The target is a DsrE family protein from Lactobacillaceae, possibly a single domain of it. Its binding site is a mostly helical surface, engaged here by a nanobody.

Target sequence: METKILLHVDQLDRIGEMTSNLTNLLNYRANHPDDHLAVIVVLNGDAIMATLTPSFREQVATFLQAPDVAFHACHNSLNSHGINPNQLQSGVEVVEAGVVDLAIQQDRGFRYIKP

Starting nanobody: QVQLQESGGGLVQAGGSLRLSCAASGRPLSELLNGWFRKAPGKEREFVAAIFEDDDDTYYADSVKGRFAFSRDNAKNTVYLQMNSLKPEDTAVYYCVAIVLTPDDSGTLKVDYYWGQGTQVTVSS

Co-folded model of the target and the binder:
Amino acid sequence: METKILLHVDQLDRIGEMTSNLTNLLNYRANHPDDHLAVIVVLNGDAIMATLTPSFREQVATFLQAPDVAFHACHNSLNSHGINPNQLQSGVEVVEAGVVDLAIQQDRGFRYIKP
Amino acid sequence: QVQLQESGGGLVQAGGSLRLSCAASGRPLSELLNGWFRKAPGKEREFVAAIFEDDDDTYYADSVKGRFAFSRDNAKNTVYLQMNSLKPEDTAVYYCVAIVLTPDDSGTLKVDYYWGQGTQVTVSS
Repeated sequence: METKILLHVDQLDRIGEMTSNLTNLLNYRANHPDDHLAVIVVLNGDAIMATLTPSFREQVATFLQAPDVAFHACHNSLNSHGINPNQLQSGVEVVEAGVVDLAIQQDRGFRYIKP
Repeated sequence: QVQLQESGGGLVQAGGSLRLSCAASGRPLSELLNGWFRKAPGKEREFVAAIFEDDDDTYYADSVKGRFAFSRDNAKNTVYLQMNSLKPEDTAVYYCVAIVLTPDDSGTLKVDYYWGQGTQVTVSS
């Protein structure tokens, strides 16, 4: 079975739930080796502030060791918070507009979950 | 646990200045993400400015960039928001916030918010 999950986080106080969800999804995948599970996390809104925090950067680096896990940061949200895209950690992809990326990924079969 | 107390709000004419203060207790602000958010009537709460732990790098919403300056005094465990060239659109309740992201034993990030009570800023035309 192939399952594609799109986690959308636009509030800082939902970062914890997102990391819990992603941990659970990766544990599920490890326990079901015949299933294919891919996850994209899209960060926009005030959640973009987490991208520069040390704890978030360390946890994201750990998540990115797993295959088929991706983090997307909304460029418009980075701009509205004064964050230069060059300050983002390696492996986080910048997308022009988070809401457009959400639509594109859903057209590609990613199922929308807002933690 | 962190307790935050804002001060420095008030009434000012357009083009004027105010300096908001946020004094913290319980934890050094240098160990926390500190921010200012504001809430105007009929609008959602919005980001104004942030300063990150261990560093003096500051970040601003586009609407206040060049007019507002965020700073931290570690000796007083206090952050400041210097607000210059104020506009009527800056009228809002301003909230100081401290945000802590802590990994738990499972690696899940726990996010704790600590909010001040808010201070009213009113800019008359």

Nothing here is tested in an assay: the structures and all effects on binding are computed. Numbering is sequential along each chain rather than by an antibody scheme. Target residues are always marked as such; the rest are the nanobody's. Each variant is built on and compared with the baseline, the best design so far.

Problem: A50 in CDR2 grazes target M49, and the backbone of L101 in CDR3 hydrogen-bonds to target S55. Does the A50L/L101T variant show enhanced predicted affinity?

Solution: No, it is greatly diminished, and no reliable pose emerges. Leucine may crowd position 50, or threonine may be too polar for 101.

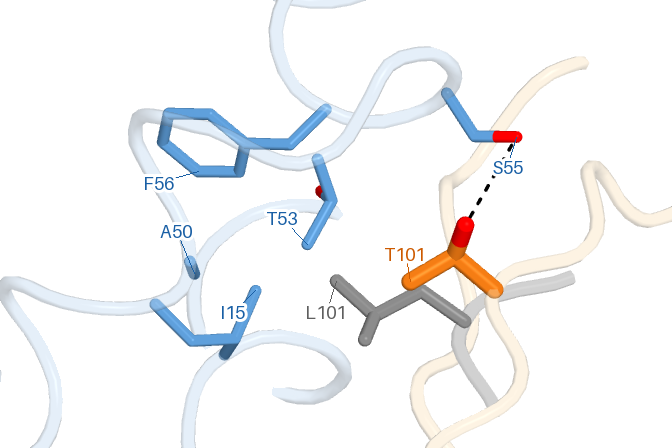
L101T beside target A50, T53 and S55, with the old side chain gray, the new orange and the target's residues blue. Each close-up shows one of several predicted models, with close polar atoms joined by dashes; a bond that most other predictions lack is treated as absent in the text.

Problem: E53 in CDR2 rests on target P54, and L101 bonds to target S55. Tell me if E53A with L101F compromises predicted binding.

Solution: Yes, it does. F101 keeps the bond and adds packing on target I15, A50 and T53, but A53 has no stable contact. That loss, or the ring's bulk, may outweigh the gain.

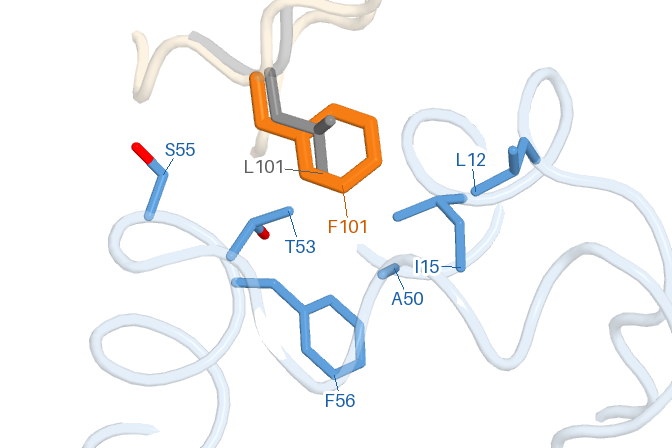
L101F among target I15, A50, T53 and S55.

Problem: A50 skims target M49, and V111 in CDR3 packs against target D13 and I15. In what direction, if any, would A50Q with V111Q move predicted binding?

Solution: Sharply downward, leaving the pose uncertain. Both swaps put larger, polar groups beside hydrophobic residues, so either could be responsible.

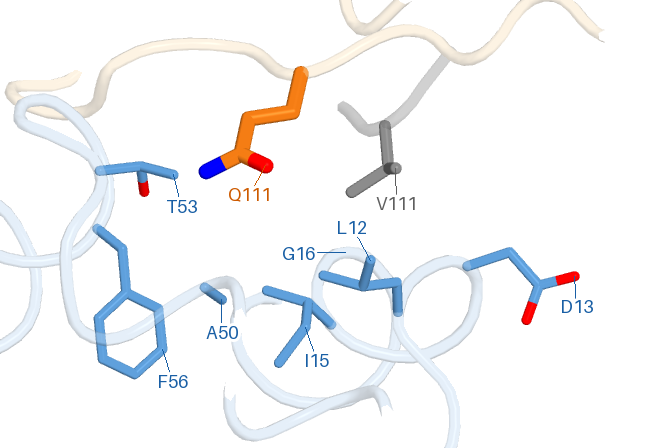
V111Q overlaid on the baseline pose, near target D13 and I15.

Problem: L101 and G107, both in CDR3, make backbone hydrogen bonds to target S55 and Q59, respectively. Is L101R with G107S predicted to enhance affinity?

Solution: No, it falls steeply, with no dependable pose. Burying a charge at 101 may be costly, though serine could also disturb the loop.

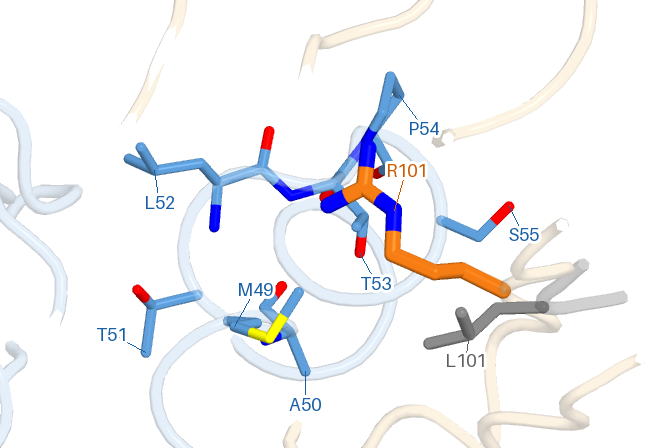
L101R overlaid on the baseline pose, near target A50, T53 and S55.

Problem: L101 bonds to target S55. L109 in CDR3 packs against target T19, S55, F56 and Q59, and its backbone bonds to that threonine. Tell me if L101K with L109V compromises modelled binding.

Solution: Yes, severely; the model cannot place the nanobody with confidence. Lysine again brings charge to 101, and valine may underfill the space at 109.

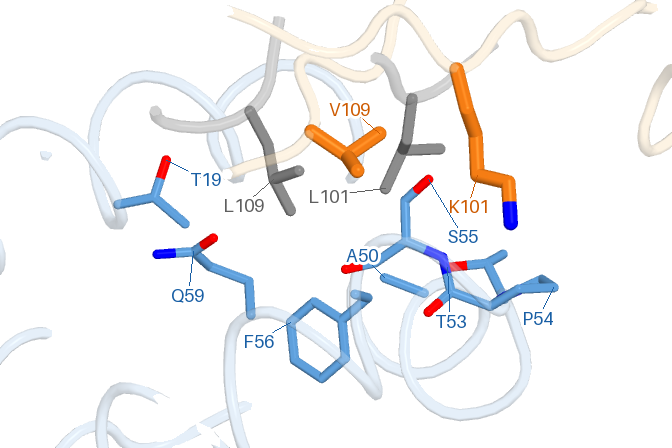
L109V and L101K overlaid on the baseline pose, near target T19, T53, S55 and F56.

Problem: Y59 in CDR2 lies against target L52, I83 and Q87, hydrogen-bonding to the last. S106 in CDR3 brushes target T23. Which way, if any, would Y59W with S106R move predicted binding?

Solution: Far downward, without a trustworthy pose. Tryptophan is bulkier and lacks tyrosine's hydroxyl, a plausible cause, although arginine may contribute.

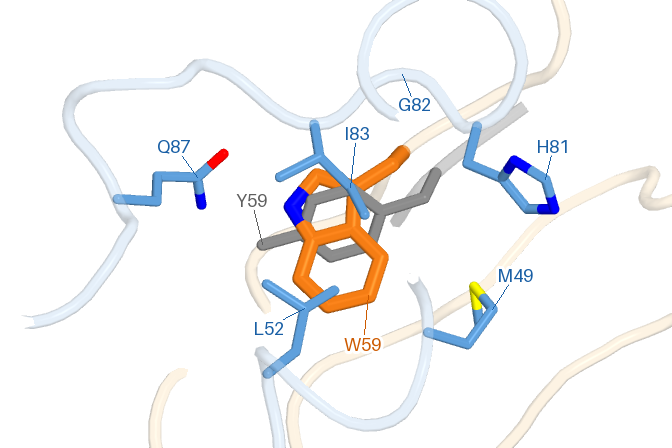
Y59W near target L52, I83 and Q87.

Problem: L109 nestles among target T19, S55, F56 and Q59. Y113 in CDR3 packs on target L12 and D13 and hydrogen-bonds to the aspartate's backbone. Does L109N with Y113F enhance computed affinity?

Solution: No, it is much diminished, and the pose is unresolved. Asparagine probably suits target F56 poorly, and phenylalanine cannot make the hydroxyl's bond.

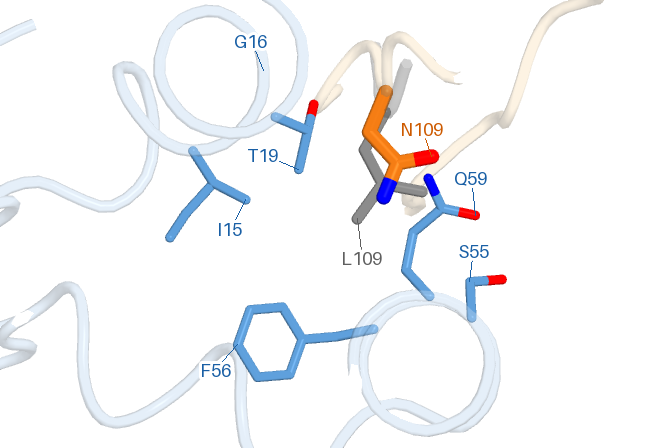
L109N near target T19, S55, F56 and Q59.

Problem: In CDR3, P103 touches target S55 and T108 touches target S20. Tell me if P103Q with T108H compromises predicted binding.

Solution: Yes, it weakens. Q103 hydrogen-bonds to target Q59, H108 still meets target S20, and L101 gains target T53. These contacts do not explain the decline.

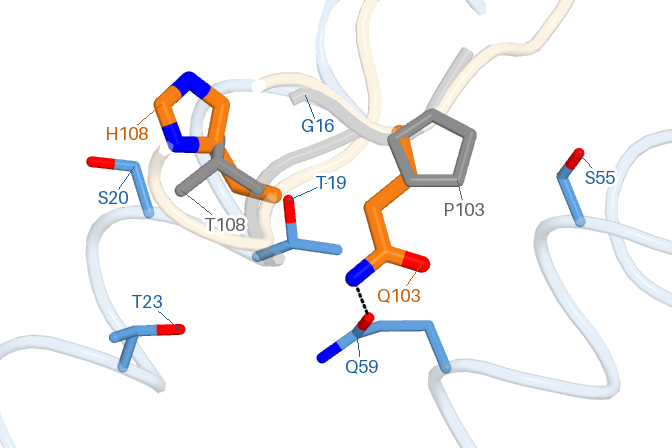
T108H and P103Q near target S20, S55 and Q59.

Problem: L101 and P103 both meet target S55, by a backbone bond and by packing, respectively. In what direction, if any, would L101I with P103R move predicted binding?

Solution: Strongly upward, making this the baseline. I101 keeps the bond and packs on target A50 and T53. R103 lies along target E58 and Q59, forming a salt bridge with the first and a hydrogen bond with the second, while T108 loosens from target S20. Nonpolar fit and charge pairing probably help, but their shares are unknown.

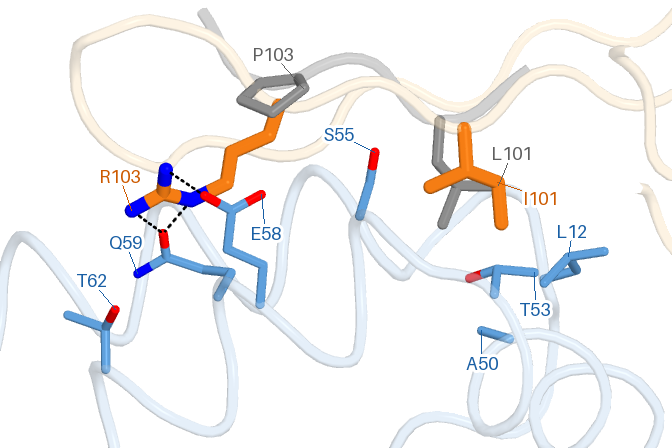
L101I and P103R near target A50, T53, E58 and Q59.

Problem: F52 in CDR2 covers target L52 and T53, while T108 only skims target G16, T19 and S20. Does the F52V/T108I variant show enhanced predicted affinity?

Solution: Yes, enhanced, and both swaps carry forward. V52 retains target L52, I108 packs on target S20 and T23, and L33 in CDR1 reaches target T53. The smaller valine may let its neighbours settle closer.

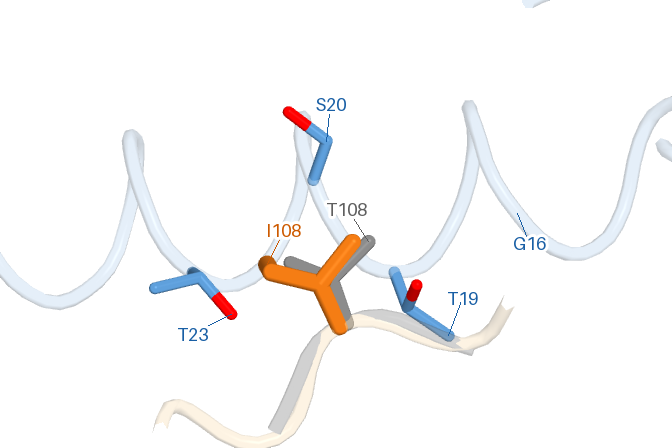
T108I near target G16, T19, S20 and T23.

Problem: S106 makes glancing contact with target T23, and Y113 rests on target L12 and D13. Tell me if S106P with Y113L compromises modelled binding.

Solution: It doesn't; it strengthens it, and the baseline takes both swaps. P106 still only grazes target T23, and L113 keeps just target L12. Elsewhere, I99 gains target M49, R103 gains target S55, and G107's backbone bonds to target T23, while L109 loses target I15 and V111 loses target L12. CDR3 seems to reseat, perhaps stiffened by proline.

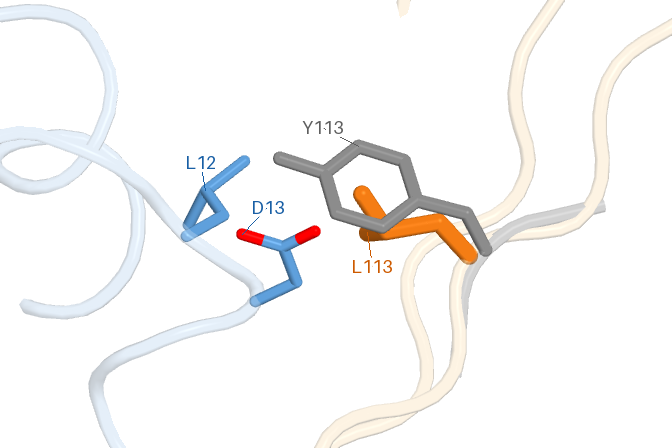
Y113L beside target L12 and D13.

Problem: Y59 contacts target L52, I83 and Q87, and I101 packs on target A50 and T53. Which way, if any, would Y59I with I101L move predicted binding?

Solution: Downward. I59 touches target G82 and I83 but loses the hydrogen bond to target Q87. L101 keeps its backbone bond but shifts its packing to target F56, and I99 leaves target M49. Any of these losses could matter.

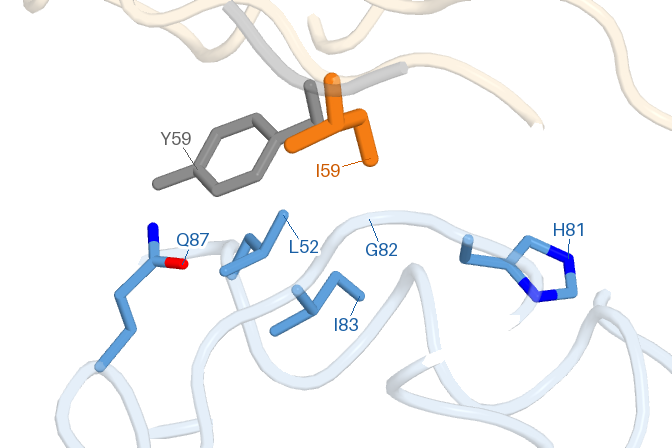
Y59I near target L52, G82, I83 and Q87.

Problem: G107's backbone bonds to target T23, and I108 now sits only loosely by that helix and target Q59. Does G107Q with I108N enhance predicted affinity?

Solution: No, it is comparable, so the baseline stands. Q107's backbone bonds to target Q59, and N108 hydrogen-bonds to target T23. The exchange appears roughly even.

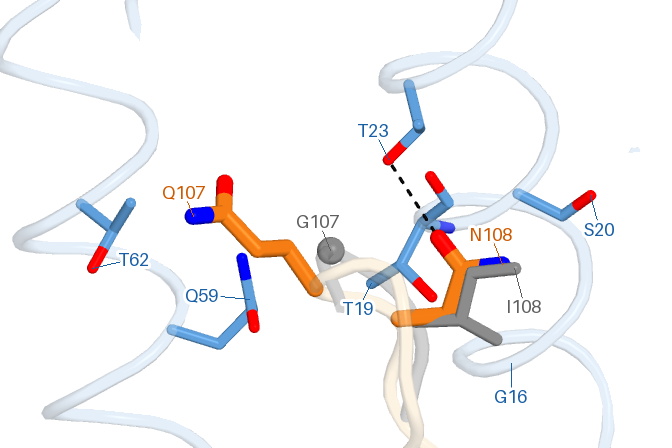
G107Q and I108N near target T19, T23 and Q59.

Problem: G107 bonds to target T23, and L113 packs on target L12. Tell me if G107N with L113F compromises computed binding.

Solution: Yes, it is compromised. N107 preserves the bond and F113 adds target D13, but I99 in CDR3 loses target L12 and M49. The ring may displace it.

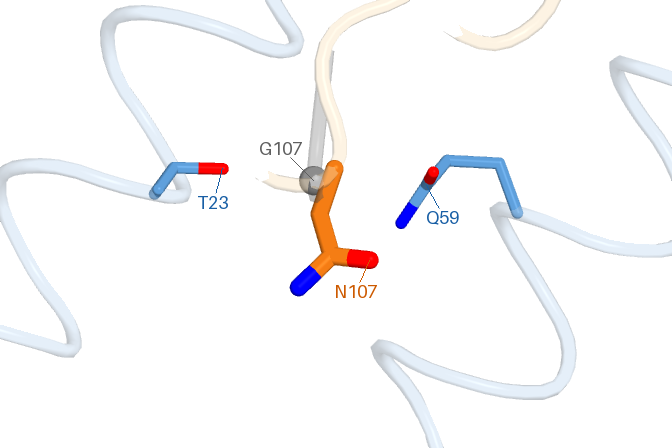
G107N near target T23 and Q59.

Problem: I99 spans target L12 and M49, and L113 also touches that leucine. In what direction, if any, would I99T with L113F move predicted binding?

Solution: Steeply downward. F113 again meets target L12 and D13, while T99 keeps only target L12. Smaller, more polar threonine probably covers this hydrophobic patch poorly.

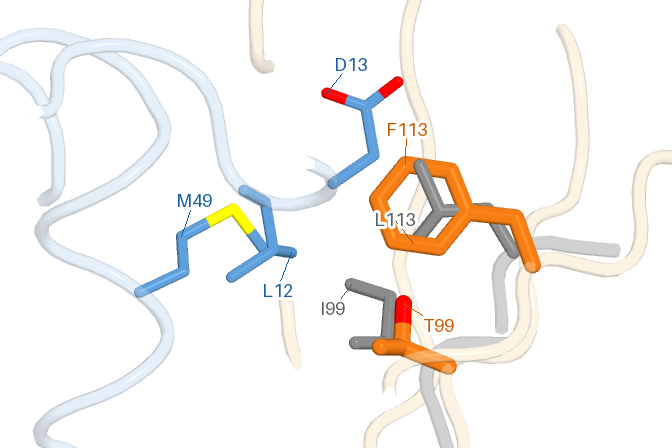
L113F and I99T near target L12, D13 and M49.

Problem: V111 packs on target I15, and L113 on target L12. Does the V111F/L113F variant show enhanced predicted affinity?

Solution: No, it is greatly diminished. F111 reaches target L12, I15 and A50, and F113 adds target D13. However, L33 loses target M49 and T53, and E53 loses target P54, suggesting that the rings prop the interface open.

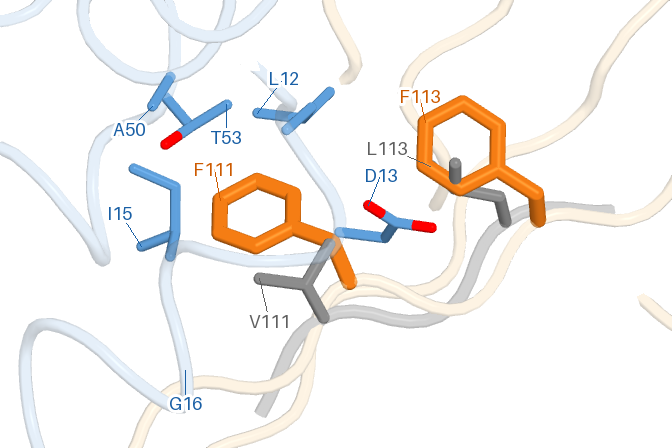
V111F and L113F near target L12, D13, I15 and A50.

Problem: I99 packs on target L12 and M49, while I108 lightly brushes the helix bearing target T23. Tell me if I99F with I108S compromises predicted binding.

Solution: No, it stays about level, and the baseline is kept. F99 adds target T53, V111 gains target D13, and S108 remains loose. L33 and E53 lose their packing, which may cancel the gains.

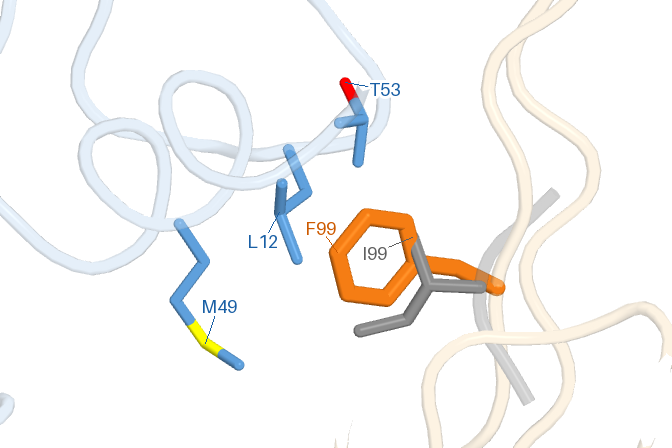
I99F near target L12, M49 and T53.

The best design overall carries F52V, L101I, P103R, S106P, T108I and Y113L. It is predicted to bind far better than the start, with a confidently modelled interface.

Final nanobody: QVQLQESGGGLVQAGGSLRLSCAASGRPLSELLNGWFRKAPGKEREFVAAIVEDDDDTYYADSVKGRFAFSRDNAKNTVYLQMNSLKPEDTAVYYCVAIVITRDDPGILKVDLYWGQGTQVTVSS

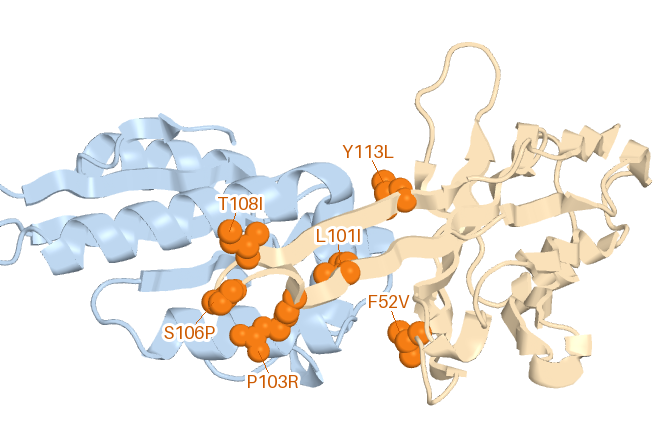
The final complex, with the target pale blue, the nanobody pale orange and the changed side chains as orange spheres.

Since every variant pairs two swaps, preferences at single positions are inferences. The predictions favor moderately sized hydrophobic side chains in CDR3: I99 on target L12 and M49, I101 on target A50 and T53, L109 against target F56, V111 on target I15, and L113 on target L12. They also favor arginine at 103 to pair with target E58, and tyrosine at 59 to bond with target Q87.

Supporting these, L33 and framework F37 and F47 surround target M49, V52 and E53 rest on target L52 and P54, and backbone bonds reach target T19, T23, S55 and G82. Position 108 appears tolerant of several side chains.

The predictions argue against polar or charged residues at 101, shorter or polar ones at 109, enlarging 50 or 111, and phenylalanine at 113. Added bulk is of little use when it costs contacts elsewhere.